# Fitting a minibinder to a Bacillaceae sigma subunit

How can a small protein hold a surface that mixes exposed backbone, greasy side chains and charges? This site on an RNA polymerase sigma subunit from Bacillaceae posed that problem, with strands bearing aromatic and aliphatic groups amid polar loops and helices. Any polar group that a binder buries there gives up water and needs a new partner.

The target sequence, possibly a single domain: MKEDIEKESEEAPIEIAPLVLTDEESEAYASFSENFDQEILRSLSPMSIAKIYVQAILDEKDDILYELYTDRPDYIMWTKEEDEQFPKQDRGNRRLTEETYNHLAEGKFVETGEDEGYIKYYRSEDPDSLMGFKLIRNENGIWQVAFMPIQ

The starting 93-residue binder: NLLFYLFVPLSSFGGDQRLEVTVIQRSGRHTFDVTIDLEININDPNDVRVRDVDVDVTDKDGNKVDKDDITVDVDPEVHDDDIIITVNIIVRQ

This is the structural model for those sequences.
Amino acid sequence: MKEDIEKESEEAPIEIAPLVLTDEESEAYASFSENFDQEILRSLSPMSIAKIYVQAILDEKDDILYELYTDRPDYIMWTKEEDEQFPKQDRGNRRLTEETYNHLAEGKFVETGEDEGYIKYYRSEDPDSLMGFKLIRNENGIWQVAFMPIQ
Amino acid sequence: NLLFYLFVPLSSFGGDQRLEVTVIQRSGRHTFDVTIDLEININDPNDVRVRDVDVDVTDKDGNKVDKDDITVDVDPEVHDDDIIITVNIIVRQ
């Protein structure tokens, strides 16, 4: 009565590697969380900013998230005051965030201009679904997230 | 509302001038099923356009959002060997 309980079949849950911050990224994230000093972010690469952005989603730190967005008018979908009023259930959740971004750190930054580009990455379980994570560098040399995810 | 970006390799056309791209995105309380019909000029790879866009939006209860309440803007731009597609979808009420 011993069925083949062998190894981790292919159906085993995909152990998506978690998005891991380096020591430098973790230190910057912690310091930025304390005082929102934009200078802390100036040394960070676009990938580092994107990783911190995703970590802030996972930590449910909505105020940190808002400070990572670009302030260019064409990208502002809602104000900070509006953001503070979004219900928590309308924000992303851990599973959706992982499905979207677990391969972000494996992505490639594609420069489309001197002060802008995209991280080209794929979503979990869909290698043909290539997504872009857009970032724009502001006049102070700081990379900012150039989309506002929804609701 | 949903703003996202797709990368579609030019090689995906495989010698054809038309390609249909389908993506399903979940955002907040909605699921967005987006189909984009692209056309390129194989003699000018910078000449890309959107022939048609179809967006179906479903709320978390499975109810379809009225198409009159959906506004879609799709903007392709060629960069190197990819088409970068900006998709902006606004759902009213």

All structures and effects described here came from a prediction model, and real binding may differ. Each candidate carried replacements in the binder and was compared with the reference, the best design up to that point.

## 1. Leu6→Phe/Phe7→Leu/Gly28→Met

In the binder's first strand, Leu6 rested on target Met131, while Phe7 contacted target Tyr118, Lys120, Leu130 and Gly132 and paired its backbone with Leu130. Gly28, in a loop, grazed target Asp90. The predicted effect was negative.

Phe6 only brushed the target, Leu7 kept the backbone bond but lost Gly132, and Met28 reached target Asp90, Gly92, Asn93 and Leu96. Binder Tyr5 also left target Tyr118. A looser fit along the strand may have outweighed the added loop contacts.

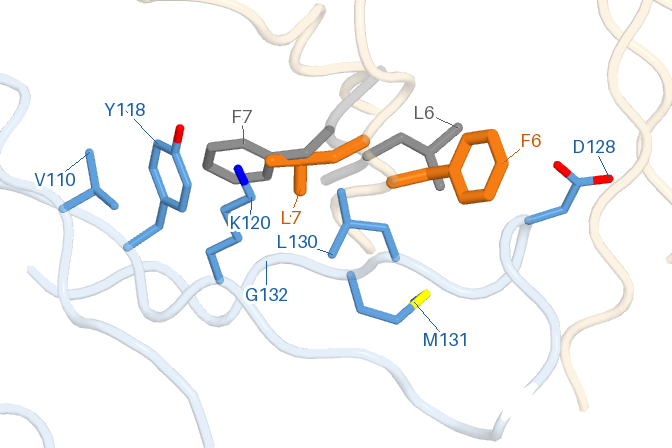
Phe7→Leu and Leu6→Phe near target Tyr118, Leu130 and Met131, with old side chains gray, new ones orange and target residues blue. Throughout, dashed lines are the polar contacts of just the one model drawn; the text follows the consensus of the predictions, so the two can differ.

## 2. Gln25→Asn

Gln25, in the second strand, hydrogen-bonded to target Arg123. The replacement was predicted to be strongly deleterious.

The model could no longer place the binder reliably. Asparagine offers the same amide on a shorter arm, but the contacts did not explain so large a loss.

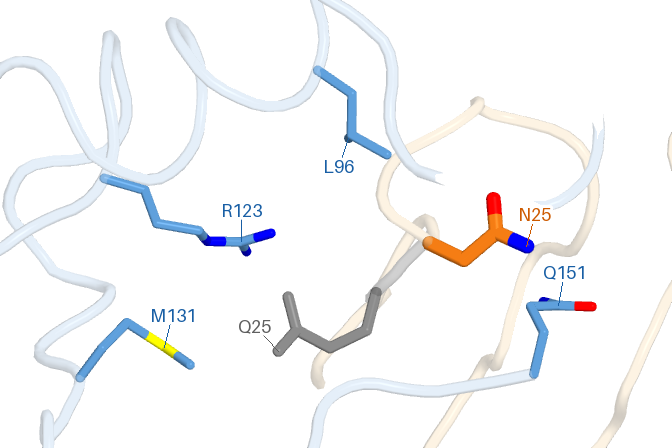
Gln25→Asn laid onto the earlier pose, near target Arg123 and Met131.

## 3. Ile84→Val

Ile84, in the sixth strand, leaned against target Tyr118. With valine, the modelled interface deteriorated sharply.

No dependable binding arrangement emerged. Valine is just one methyl group smaller, which suggested that covering the tyrosine ring required a precise shape.

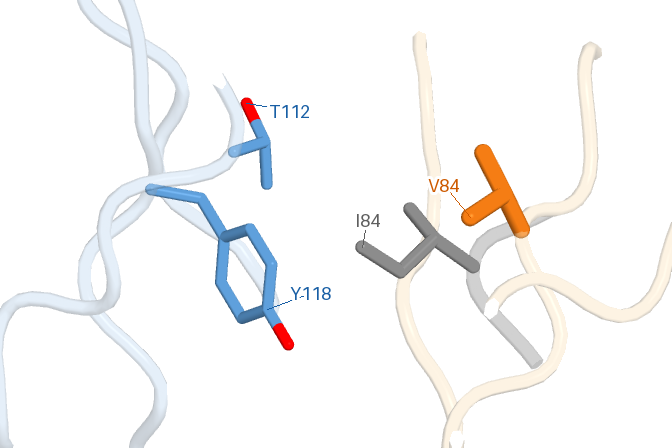
Ile84→Val beside target Thr112 and Tyr118.

## 4. Asn1→Arg/Ile84→Met

The terminal Asn1 touched target Ile150, and Ile84 lay against target Tyr118. This pair was computed to be highly unfavorable.

The binder's placement became uncertain. Flexible methionine may have been a poor substitute for branched isoleucine, although the new arginine could also have been responsible.

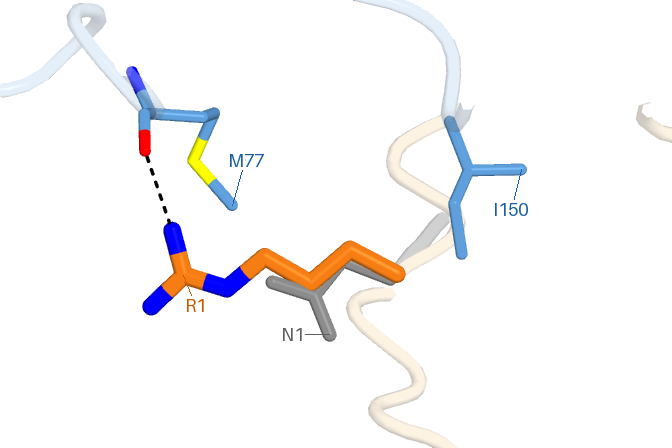
Asn1→Arg near target Met77 and Ile150.

## 5. Ser12→Arg/Ile24→Val

Ser12 sat in a loop without a steady target partner, while Ile24, in the second strand, hydrogen-bonded through its backbone to target Arg123. The modelled interface improved, and this candidate became the reference.

Val24 preserved the bond, and Arg12 just reached target Asp128. Attraction between those opposite charges may have helped, but the contact was faint and neither replacement was tested alone.

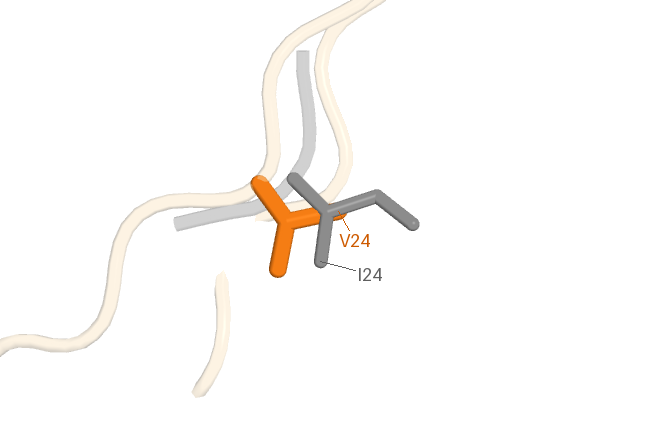
Ile24→Val, with no target residue close enough to be drawn.

## 6. Tyr5→Arg/Arg26→Leu/Arg29→Leu

Tyr5 lay among target Tyr118, Gly132, Lys134 and Phe147, pairing its backbone with Gly132. Arg26 touched target Leu96, and Arg29 formed a salt bridge with target Asp90. The predicted effect was strongly negative.

The model found no convincing complex. Plausible causes included exchanging an aromatic ring for a positive charge near target Lys134 and removing the partner of Asp90.

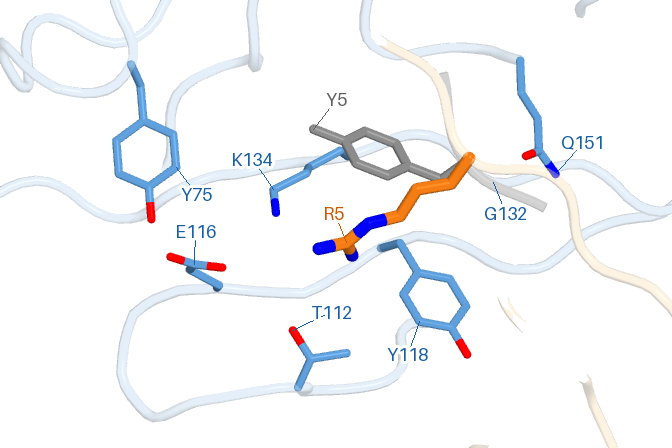
Tyr5→Arg among target Tyr118, Gly132 and Lys134.

## 7. Gly28→Ala

Gly28 had only glancing contact with target Asp90. Alanine was predicted to be beneficial and was carried forward.

Ala28 nestled against target Asp90 and Arg91 and formed a backbone hydrogen bond with target Gln151. Elsewhere, binder Arg26 left target Leu96, while binder Arg12 engaged target Pro127 and made a salt bridge with Asp128. Adding a side chain probably restrained the flexible loop and gave it some surface to set against the target.

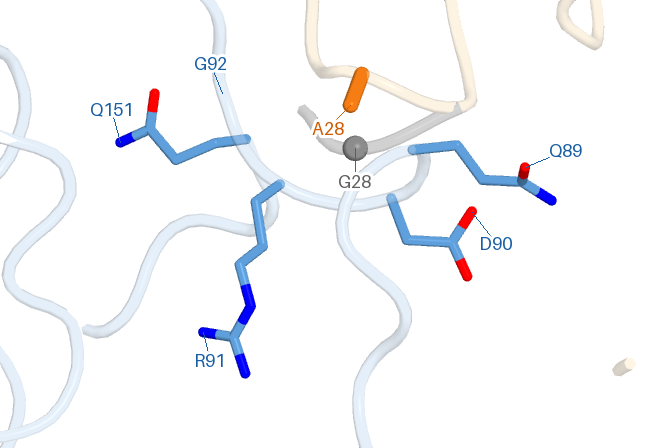
Gly28→Ala near target Asp90, Arg91 and Gln151.

## 8. Phe7→Gln/Thr22→Asn/Arg29→Tyr

Phe7 covered the target patch around Tyr118 and Leu130, Thr22 in the second strand bonded through its backbone to target Asp128, and Arg29 paired with target Asp90. Together, the replacements were computed to be very unfavorable.

No trustworthy pose remained. Putting an amide on a greasy patch, losing strand-friendly threonine and removing a complementary charge could each have contributed.

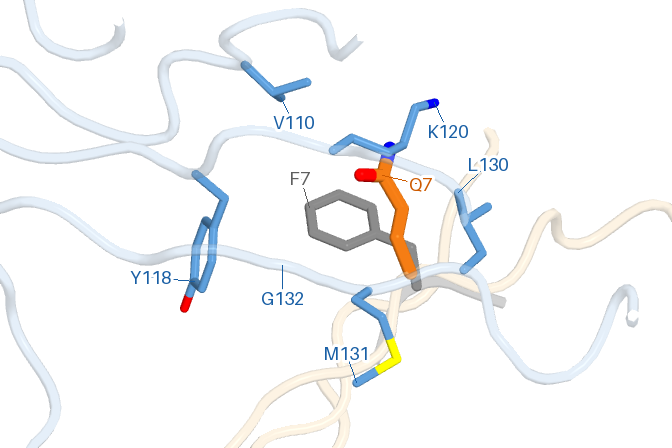
Phe7→Gln laid onto the earlier pose, near target Tyr118, Lys120 and Leu130.

## 9. Ala28→Ile

Ala28 touched target Asp90 and Arg91 and shared a backbone bond with target Gln151. Isoleucine was predicted to be neutral, so alanine stayed.

Ile28 kept the first two partners and added target Leu96, but the Gln151 bond disappeared and binder Arg12 lost its packing against target Pro127. Gains and losses apparently cancelled.

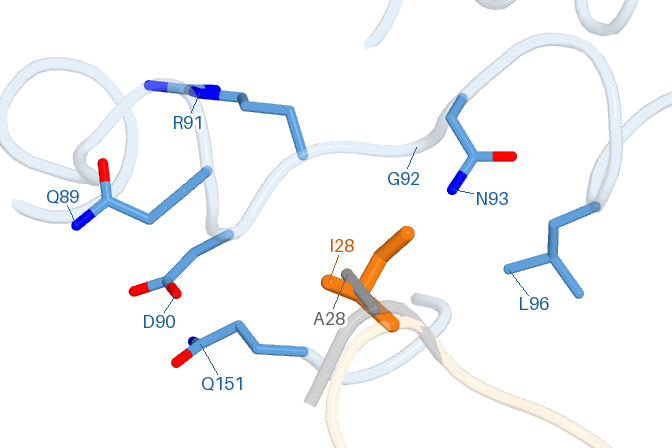
Ala28→Ile near target Asp90, Arg91 and Leu96.

## 10. Ala28→Thr

Threonine next replaced the same alanine, beside target Asp90, Arg91 and Gln151. The modelled interface was essentially unchanged in quality, and the reference stood.

Thr28 touched target Asp90 and hydrogen-bonded to its backbone, perhaps compensating for the lost Arg91 and Gln151 contacts. Binder Arg12 again loosened from target Pro127.

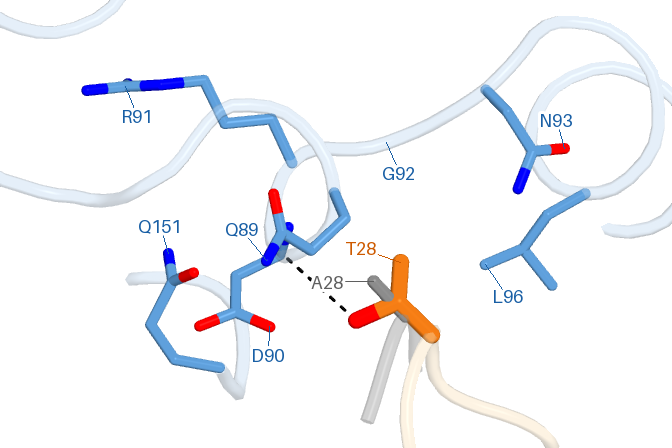
Ala28→Thr near target Asp90, Arg91 and Gln151.

## 11. Gln25→Ile/Ser27→Arg/Lys60→Arg

Gln25 hydrogen-bonded to target Arg123. Of the two loop residues, Ser27 skimmed target Leu96, Ile150 and Gln151, and Lys60 had no consistent partner. The predicted effect was positive, making this the new reference.

Arg60 met target Gln89, bonded to its backbone and formed a salt bridge with Asp90, whereas Ile25 and Arg27 touched the target only lightly. Binder Arg29 gained a backbone bond with target Gln151, while binder Leu3 and Tyr5 left target Phe147.

Arginine's broad charged tip suits a carboxylate beside a backbone carbonyl, so Arg60 was a plausible contributor, though never isolated. The hydrogen bond from Gln25 was evidently dispensable in this combination.

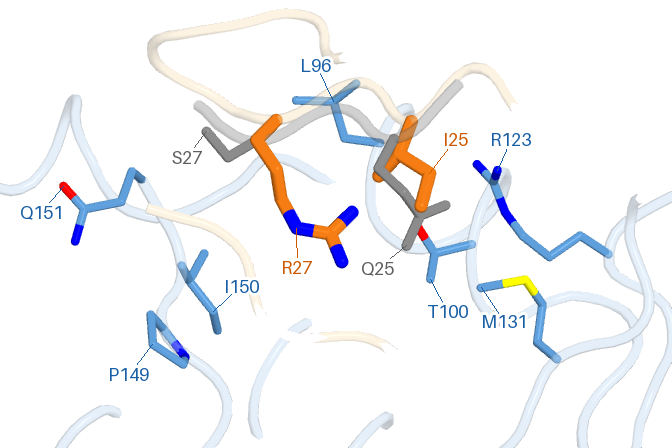
Ser27→Arg and Gln25→Ile near target Leu96, Arg123, Met131 and Gln151.

## 12. Thr22→Asn/Val24→Asp

Thr22 and Val24 made backbone hydrogen bonds to target Asp128 and Arg123, respectively. The pair was predicted to be severely deleterious.

The model failed to settle on a credible complex. Asparagine and aspartate favor strands less than threonine and valine do, so the backbone presenting those bonds may have been destabilized.

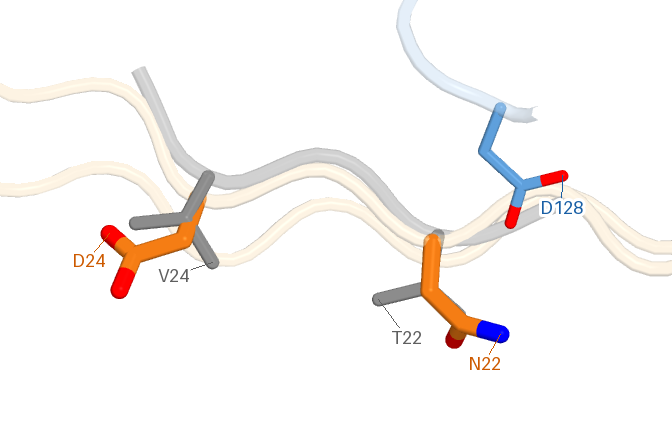
Val24→Asp and Thr22→Asn laid onto the earlier pose, near target Asp128.

## 13. Ala28→Leu

In this reference, Ala28 contacted target Asp90 and retained its backbone bond with target Gln151. Leucine was computed to be unfavorable.

Leu28 instead met target Trp78, while binder Arg29 lost its packing against target Asp90 and binder Leu6 left target Met131. Since isoleucine had been tolerated in the previous reference, leucine's shape or the altered surroundings probably mattered more than size alone.

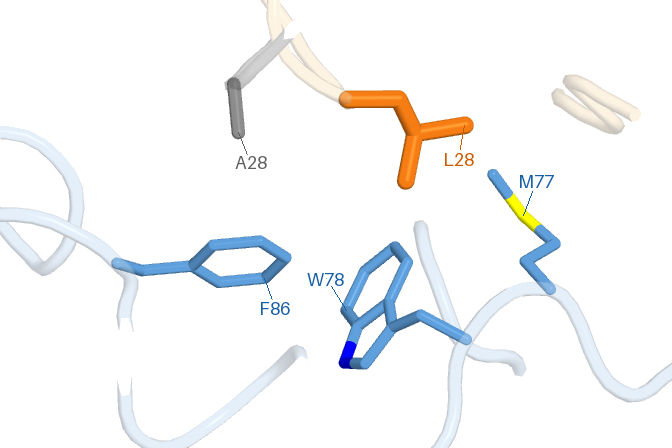
Ala28→Leu near target Met77, Trp78 and Phe86, with the old binder laid onto the new pose.

## 14. Phe7→Met/Pro9→Phe/Glu20→His

Phe7 lay across target Tyr118, Lys120, Leu130 and Gly132, with Pro9 also resting on Leu130. Glu20, in the second strand, barely reached target Asp128. The modelled interface deteriorated greatly.

The binder had no well-defined position. Replacing two rigid rings may have spoiled the fit around Leu130, although the histidine's share was unknown.

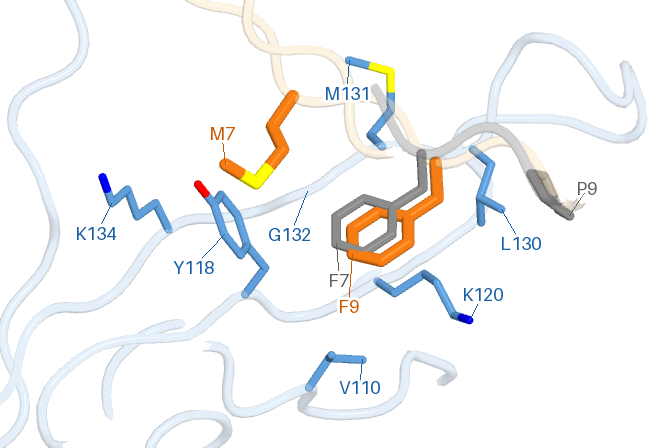
Phe7→Met and Pro9→Phe laid onto the earlier pose, near target Tyr118, Lys120 and Leu130.

## 15. Tyr5→Met/Pro9→Leu

Tyr5 contacted target Tyr118, Gly132 and Lys134 and paired its backbone with Gly132, while Pro9 touched target Leu130. The predicted effect was heavily negative.

The binder shifted. Met5 moved to target Tyr75, Met77 and Phe147, and Leu9 settled on target Tyr118, Lys120, Leu130 and Met131. The Gly132 backbone bond vanished, and binder Phe7 left target Tyr118. Leucine seemingly took over Phe7's patch, suggesting that the original residues helped keep the strand aligned.

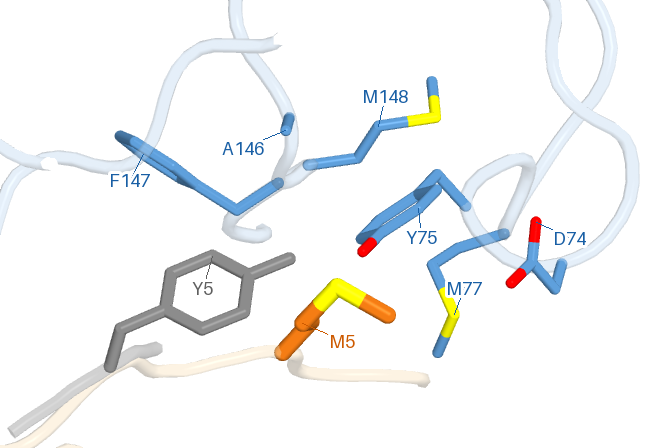
Tyr5→Met near target Tyr75, Met77 and Phe147, with the old binder laid onto the new pose.

## What this target asked of a binder

The best design was candidate 11, carrying Ser12→Arg/Ile24→Val/Gln25→Ile/Ser27→Arg/Gly28→Ala/Lys60→Arg. Its interface was confidently modelled and predicted to be far better than the starting one.

Its sequence: NLLFYLFVPLSRFGGDQRLEVTVVIRRARHTFDVTIDLEININDPNDVRVRDVDVDVTDRDGNKVDKDDITVDVDPEVHDDDIIITVNIIVRQ

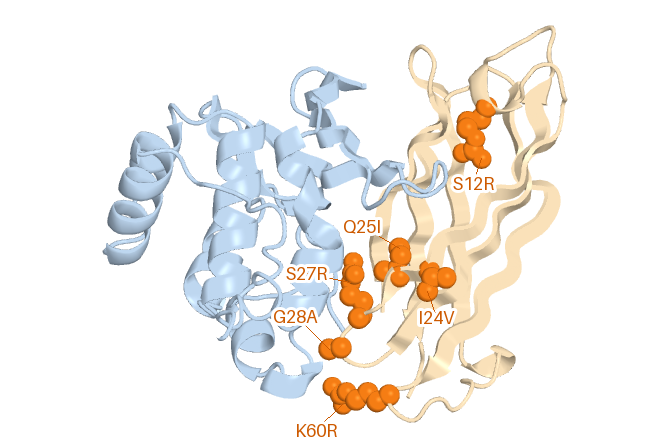
The whole final complex, with the target pale blue, the binder pale orange and side chains that differ from the start as orange spheres.

The predictions favored a first strand whose backbone paired with target Leu130 and Gly132. Aromatic Tyr5 and Phe7 covered the area around target Tyr118, flanked by binder Phe4 and Leu6 on target Met131 and binder Pro9 on target Leu130. Every candidate that altered positions 5, 7 or 9 fared worse, though always with several replacements at once. Tyr118 also appeared to need isoleucine at binder position 84.

Around that core, the favored design matched charges: binder Arg12 with target Asp128, Arg26 with target Glu99, Arg29 and Arg60 with target Asp90, and Asp82 with target Lys120. Branched, strand-forming residues suited binder positions 22 and 24, and alanine sufficed at 28, where isoleucine and threonine added nothing overall.

The predictions argued against valine at binder position 84, asparagine at 25, leucine at 28, and combinations that stripped the first strand of its rings or put poor strand formers into the second.